Interviewer: The target is the bacterial ribosome hibernation promoting factor.

Target sequence: MKIQITGRHLKLTPAIRDYVEAKISKAEKYFDNIVWAQVTLSVEKRAHQAEVILHAGRQTLRALSQAATLYAAIDLASDKVDGQLRKLKEKLKNRHKPGESAPEVAEREMDPRPVRFSVIKQVPMTSMTAEEAAAEMERLGFVFWMYNDSDSGDVQVIYRRQDDSFGLLQPARKGSR

Starting binder: PSEYDELDMLYARIKELFKEIKKLKAKLESPELREQLDDAVDEVVNMISQDPSVPTLRNGVMFLFALIYFQRLQIAKQ

In silico complex, binder last:
Amino acid sequence: MKIQITGRHLKLTPAIRDYVEAKISKAEKYFDNIVWAQVTLSVEKRAHQAEVILHAGRQTLRALSQAATLYAAIDLASDKVDGQLRKLKEKLKNRHKPGESAPEVAEREMDPRPVRFSVIKQVPMTSMTAEEAAAEMERLGFVFWMYNDSDSGDVQVIYRRQDDSFGLLQPARKGSR
Amino acid sequence: PSEYDELDMLYARIKELFKEIKKLKAKLESPELREQLDDAVDEVVNMISQDPSVPTLRNGVMFLFALIYFQRLQIAKQ
Repeated sequence: MKIQITGRHLKLTPAIRDYVEAKISKAEKYFDNIVWAQVTLSVEKRAHQAEVILHAGRQTLRALSQAATLYAAIDLASDKVDGQLRKLKEKLKNRHKPGESAPEVAEREMDPRPVRFSVIKQVPMTSMTAEEAAAEMERLGFVFWMYNDSDSGDVQVIYRRQDDSFGLLQPARKGSR
Repeated sequence: PSEYDELDMLYARIKELFKEIKKLKAKLESPELREQLDDAVDEVVNMISQDPSVPTLRNGVMFLFALIYFQRLQIAKQ
């Protein structure tokens, strides 16, 4: 499960990240179709808030909790979504043909090897600079662009960030191993 | 109805791609590359969370495939 953690007006320490990941990952014991989670932690006027959003396929479960401590707010929000997951699981089992198409097939596919391919590495890529790639991505309305970087000769990926800046994936620098 | 079936299939594929990206990221030796990949995956999450439509989920899947290809290239160079 992918877990995205955002802090607002507080510093996300490794200890906080580890605590959130442990608490939210426990939800997979109740429902194995959780695709990703978004956790927003904030402090407003000495009150700590934790918002947890679980994405179980098309279904979205939300909880917002406040407490005097951050860890308590996380616990409360986690407990609320756990309750919602149990209700969702029961509701899906009570519907006719709840496992007809997705869960049974997905469970079999997940055991052996869910994704195995190298399809992309055989496809020729356009050579351009990072600036040209950003311009082409914007002009064509794509959210990312993979290209051969003409300055380095390496494959790079450029993408648009939520704040309208660009992100760049490039090979590791020499000596950064 | 068929749109809902495609949404369910796209979510299932995104879940598998997140698992593969995490597996490949653990093989990367560079902390800088791992951080760059975390940022890119977070932007995929941001995009599909804002608009969970079939076209957006398809764009998310394509982006995640590109991230997997990039990771495999870097692992091979190690």

Designer: All structures here, and all verdicts on whether binding rises, falls or holds, are computed rather than measured.

Interviewer: The first mutant is V45W/Y69L. The binder's V45, in helix 2, rests against target K2, W36 and Q38, and Y69, in helix 3, against target M146. Is the predicted effect on affinity positive, negative or null?

Designer: Strongly negative, so the starting design remains our template. The mutant cannot be placed reliably on the target. Tryptophan may be too large for the valine's site, but the two mutations are not separated.

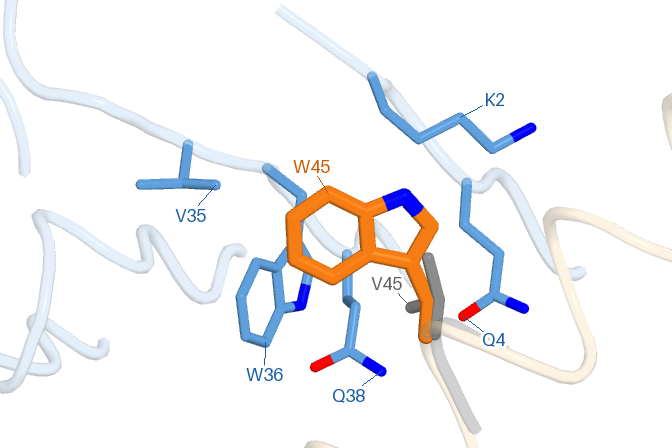
V45W laid onto the earlier pose beside target K2, W36 and Q38, with the old side chain gray, the new one orange and target residues blue. These views use one predicted model apiece and draw its polar contacts as dashes; the text counts only contacts that most of the models share.

Interviewer: In helix 3, R72 only grazes target F117. Following R72A, how does the binder compare with the template?

Designer: It is predicted to bind better and becomes the template. Alanine makes no lasting target contact, and binder V45 loses its contact with target W36, so the contacts do not explain the gain.

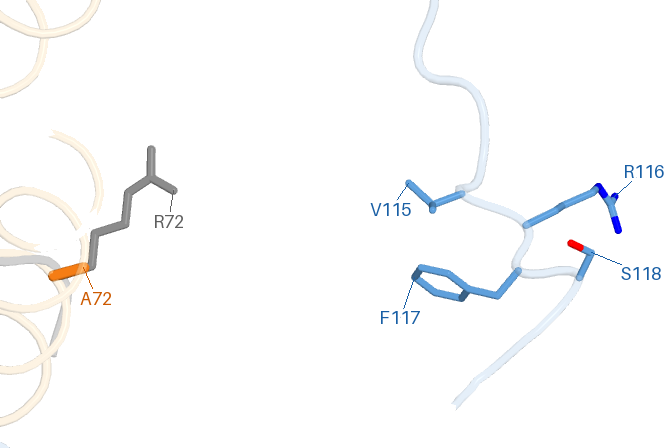
R72A near target V115, R116, F117 and S118.

Interviewer: Y69I replaces the helix 3 tyrosine that lies against target M146. Does this mutant bind less well than the template?

Designer: No, about as well in the prediction, and the template stays. Isoleucine still reaches target M146, so a hydrophobic side chain seems sufficient without the ring. That casts more suspicion on V45W in the first mutant, although leucine is not isoleucine.

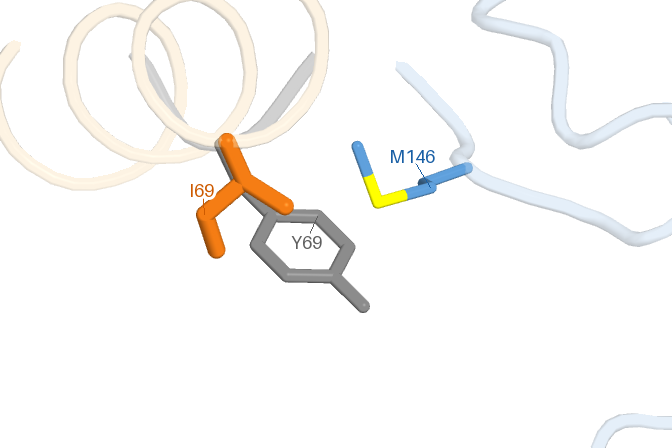
Y69I beside target M146.

Interviewer: Y11, in helix 1, covers target V35, W36, G57 and R58, while M62, in helix 3, meets target F144. How does Y11E/M62I compare with the template in affinity?

Designer: It is predicted to fall far short and is dropped. I62 still meets target F144. E11 hydrogen-bonds to target H55 and the R58 backbone but leaves V35 and W36, as does binder F18. Probably the new polar bonds cannot replace an aromatic ring over that hydrophobic patch, though M62I may contribute.

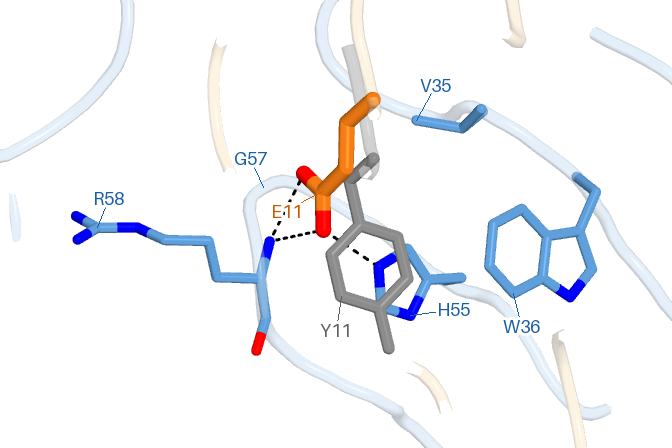
Y11E with target V35, W36, H55, G57 and R58.

Interviewer: D42, in helix 2, has a salt bridge with target K2 and a backbone hydrogen bond to target Q4. Does D42V help, hurt or do nothing?

Designer: It hurts predicted binding, so D42 stays. Valine touches target Q4 but cannot pair with a charge, and binder V45 loses target K2 and Q38. The missing salt bridge is the likely cause.

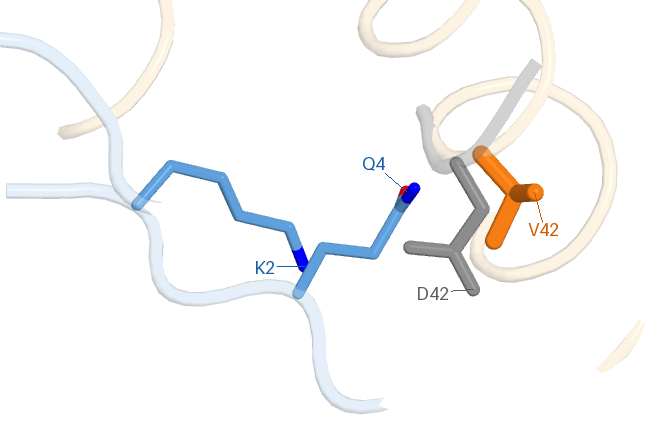
D42V beside target K2 and Q4.

Interviewer: D42Y puts tyrosine in place of that same partner of target K2. How does binding compare afterward?

Designer: It is predicted to be far worse, with no dependable bound arrangement, and the mutant is discarded. Both replacements remove the negative charge, and tyrosine's bulk may add crowding.

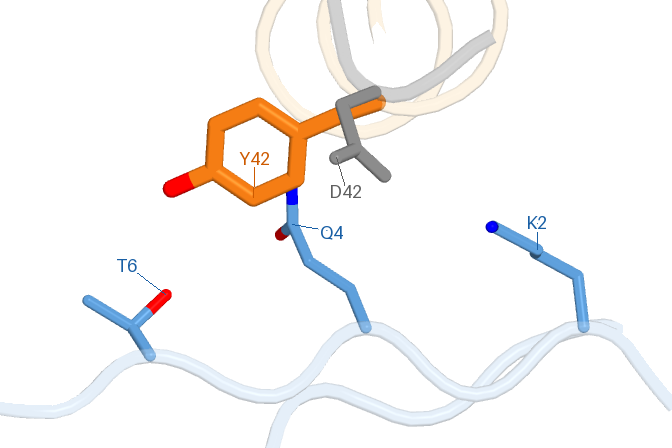
D42Y laid onto the earlier pose, with target K2, Q4 and T6.

Interviewer: Y4D/V41E/N59Q changes one residue in each helix. Y4 leans on target R58, V41 on target K2, and N59 just brushes target F144. Does it bind less well than the template?

Designer: No, it is predicted to bind better, and all three mutations carry forward. D4 adds a salt bridge to target R58, and E41 stays against target K2. Q59 lies on target F142 and V143 and hydrogen-bonds to the V143 backbone. Acids beside basic residues and glutamine's longer reach are both plausible benefits, but no single mutation can be credited.

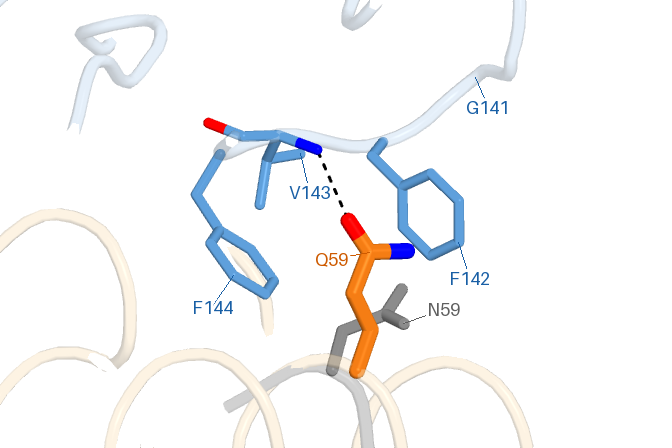
N59Q with target G141, F142, V143 and F144.

Interviewer: E41 touches target K2, V45 touches target W36 and Q38, and A66, in helix 3, touches target F144 and M146. How does E41T/V45I/A66M measure up to the template?

Designer: Its predicted affinity falls short, so it is set aside. T41 hydrogen-bonds to target K2, I45 adds target K2 and Q4, and M66 keeps the alanine's partners. However, binder K77 loses its salt bridge to target D154. Larger residues at 45 and 66 might disturb an already close fit.

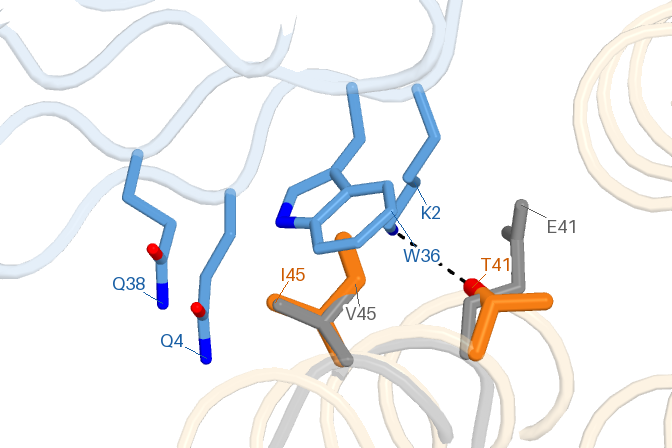
V45I and E41T with target K2, Q4, W36 and Q38.

Interviewer: E29 sits in a binder loop, with no stable target contact. Is the effect of E29P positive, negative or null?

Designer: Essentially null in the prediction, and E29 stays. Proline does not engage the target either, and the loop apparently tolerates its rigidity.

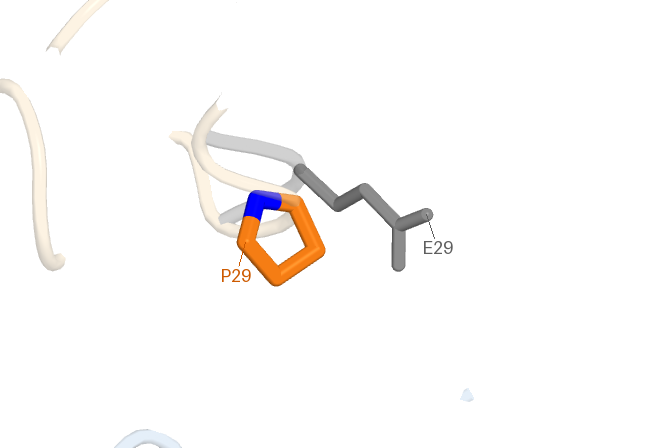
E29P, with no target residue near enough to draw.

Interviewer: In helix 1, D8 forms a salt bridge with target R58 and I14 lies on target V35 and W36. V45 meets target W36 and Q38. Following D8E/I14A/V45Y, how does the binder compare?

Designer: Its modelled binding is far worse, and the template is unchanged. The binder shifts: E8 and A14 hold no target contact, Y45 merely skims target K80, and binder D4 and L7 leave target R58. This fits a dislike of large rings at 45, though trimming I14 or lengthening D8 could also matter.

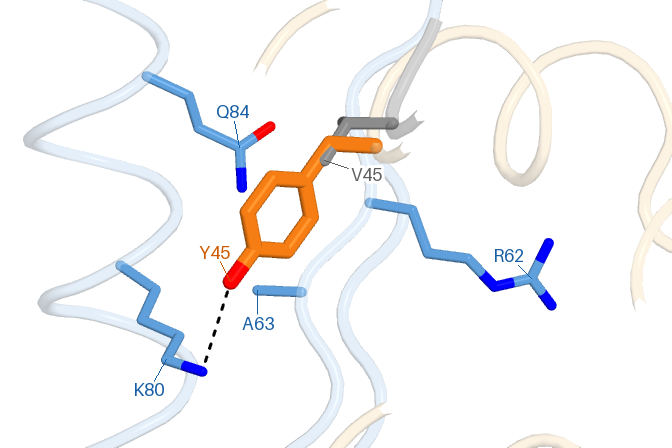
V45Y with the old binder laid onto the new pose, near target R62, A63, K80 and Q84.

Interviewer: I48, in helix 2, rests on target W36, while A72 has no regular partner. Does I48M/A72R bind less well than the template?

Designer: No, it is predicted to bind better and takes over as template. M48 stays on target W36, and R72 lightly touches target P112 and F117. Binder S49 regains a hydrogen bond to target W36, and V45 regains target K2. Flexible methionine may settle better against the tryptophan. Since removing R72 helped earlier, I48M is the likelier contributor, but it is not tested alone.

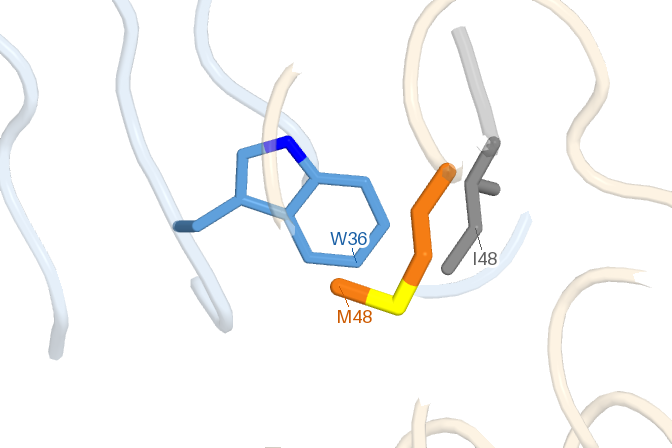
I48M beside target W36.

Interviewer: E41 lies against target K2, and L67, in helix 3, scarcely reaches target L169. I would like to know how E41L/L67F compares in affinity.

Designer: It is predicted to trail the template and is not kept. F67 makes fuller contact with target L169, but L41 nearly loses target K2. Binder D39 also loses its hydrogen bond to target Y159 and salt bridge to target R161. Those losses may outweigh the added hydrophobic contact.

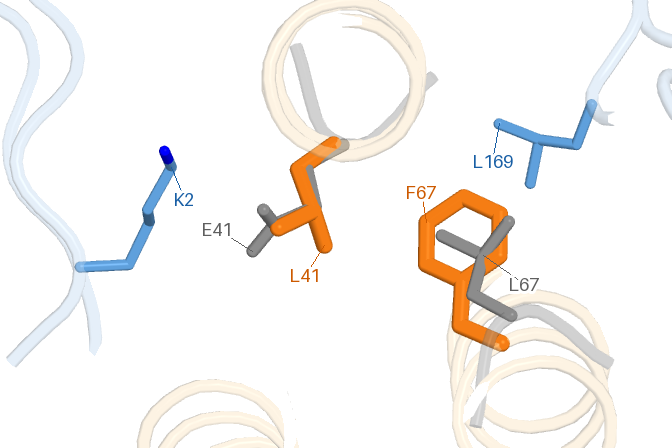
L67F and E41L with target L169 and K2.

Interviewer: D5, in helix 1, has no consistent target contact, and M48 sits on target W36. Which way, if any, does D5M/M48Q move affinity?

Designer: Downward, by prediction, so the template stands. M5 only grazes target R108. Q48 still touches target W36, but binder S49 loses its hydrogen bond there, and V45 loses target K2 and Q4. A polar amide probably suits the tryptophan less than methionine or isoleucine does, although D5M cannot be cleared.

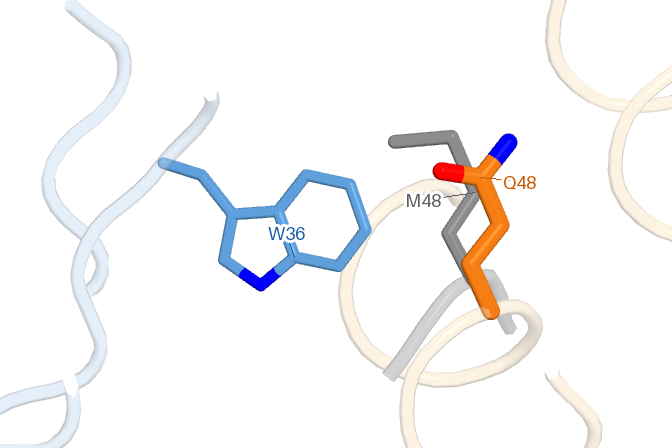
M48Q beside target W36.

Interviewer: In helix 3, Q59 spans target F142 to F144, F63 contacts target V143, F144 and Y159, and F65 has no steady partner. After Q59I/F63M/F65I, how does binding compare?

Designer: It is predicted to be worse, and none is adopted. I59 loses the glutamine's contacts, including the hydrogen bond to the target V143 backbone, which its side chain cannot make. M63 misses target Y159, and binder M62 leaves target F142 and F144. A looser hold on this aromatic surface is the likely cost.

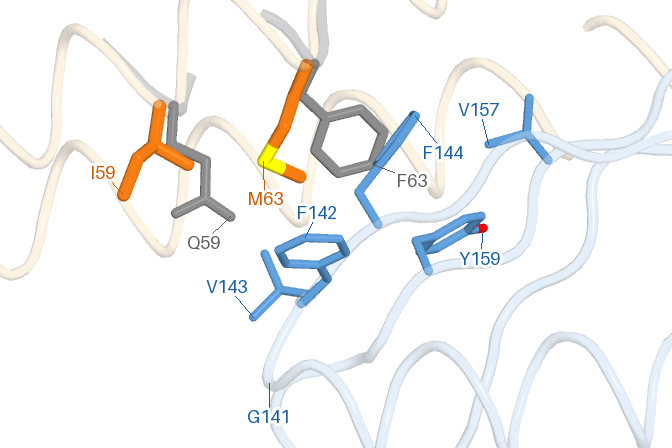
F63M and Q59I with target F142, V143, F144 and Y159.

Interviewer: F18, in helix 1, touches target K2 and W36. F63 lies on target V143, F144 and Y159, and A66 on target F144 and M146. Does F18W/F63W/A66L bind less well?

Designer: Yes, less well in the prediction, so the template holds. W18 trades target W36 for V35, W63 misses target Y159, and L66 trades target F144 for V157. Binder Q59 loses its hydrogen bond to target V143. Three enlargements together may displace the helices.

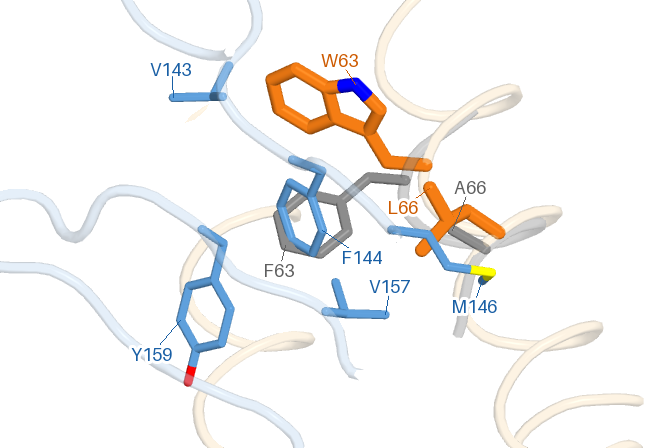
F63W and A66L with target V143, F144, M146, V157 and Y159.

Interviewer: And how does F63W alone compare, replacing the ring on target V143, F144 and Y159?

Designer: Its predicted affinity closely matches the template's, and F63 stays. Tryptophan keeps all three partners, so this site seems to accept either ring. The previous loss therefore points to F18W, A66L or the combination.

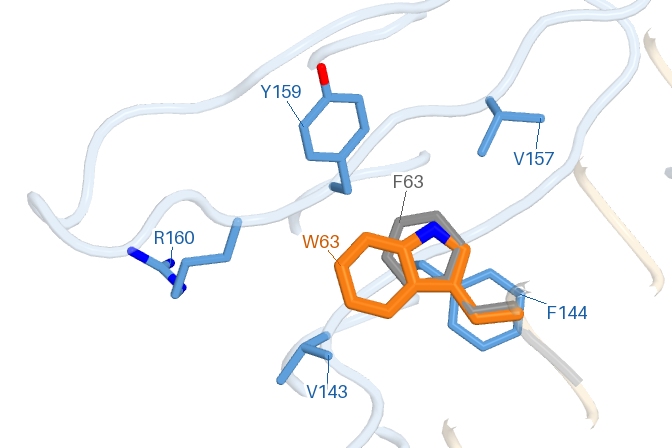
F63W with target V143, F144 and Y159.

Interviewer: L37, in helix 2, rests on target L169, E41 on target K2, and Q74, in helix 3, on target P171. Is the effect of L37D/E41F/Q74R positive, negative or null?

Designer: The prediction is strongly negative, and the mutant is dropped. D37 loses target L169, F41 stays on target K2, and R74 touches target A172 and hydrogen-bonds to the Q170 backbone. A charge facing a leucine is a plausible cause, as is losing the acid near target K2, but neither is isolated.

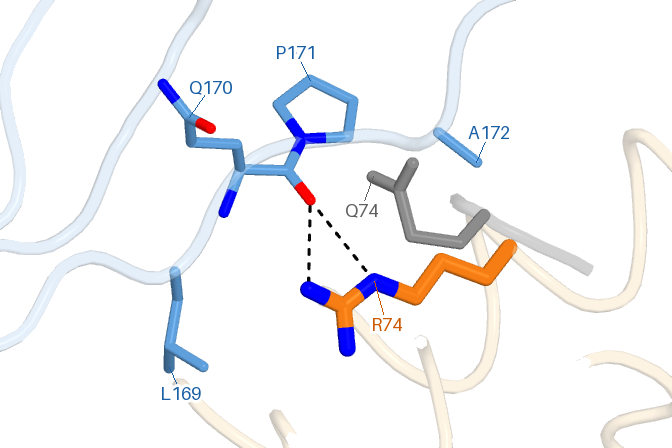
Q74R with target L169, Q170, P171 and A172.

Interviewer: R72 makes only glancing contact with target P112 and F117. Following R72Y, how does the binder compare?

Designer: It is predicted to bind comparably, and R72 remains. Tyrosine finds no lasting partner, which suggests that this position carries little of the interface.

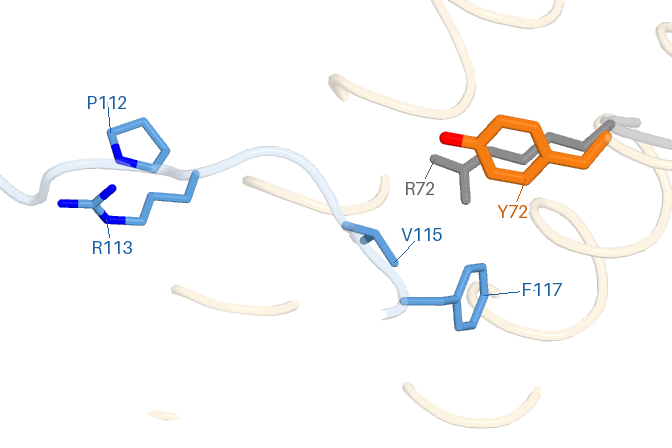
R72Y near target P112, R113, V115 and F117.

Interviewer: Which design is best overall?

Designer: The current template, which differs from the start by Y4D/V41E/I48M/N59Q, with position 72 back to arginine. It is predicted to bind far better than the start, and its interface is modelled with confidence.

Final binder: PSEDDELDMLYARIKELFKEIKKLKAKLESPELREQLDDAEDEVVNMMSQDPSVPTLRQGVMFLFALIYFQRLQIAKQ

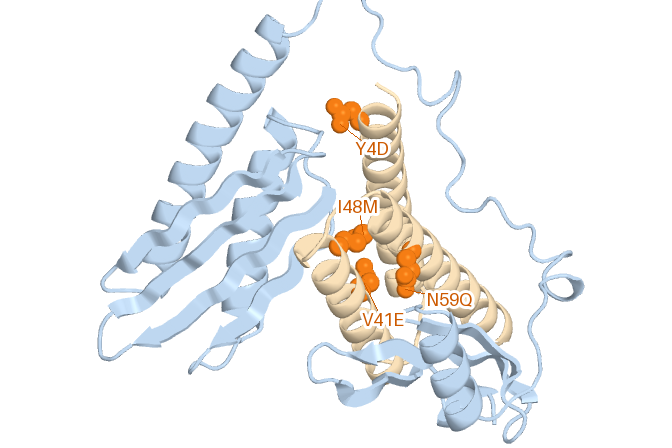
The whole final complex, with the target pale blue, the binder pale orange and side chains that differ from the start as orange spheres.

Interviewer: What does this target want from a binder?

Designer: The predictions favor hydrophobic cover over two regions. Target V35 and W36 take the binder's aromatic Y11 and F18, along with I14, a compact V45 and a nonpolar M48. The target surface from F142 to M146, with Y159 and L169, takes binder L37, M62, an aromatic ring at 63, a small A66 and tyrosine or isoleucine at 69.

Around these, they favor matched polar partners: binder D4 and D8 at target R58, E41 and especially D42 at target K2, D39 at target Y159 and R161, and Q59 reaching the target V143 backbone. Binder positions 29 and 72 appear more permissive.

They disfavor replacing the acid at 42 with valine or tyrosine. Less certainly, because those mutations come in groups, they disfavor enlarging 45 or 66, putting acids at 11 or 37, and making 48 polar. Extra bulk offers little predicted benefit when it costs existing salt bridges and hydrogen bonds.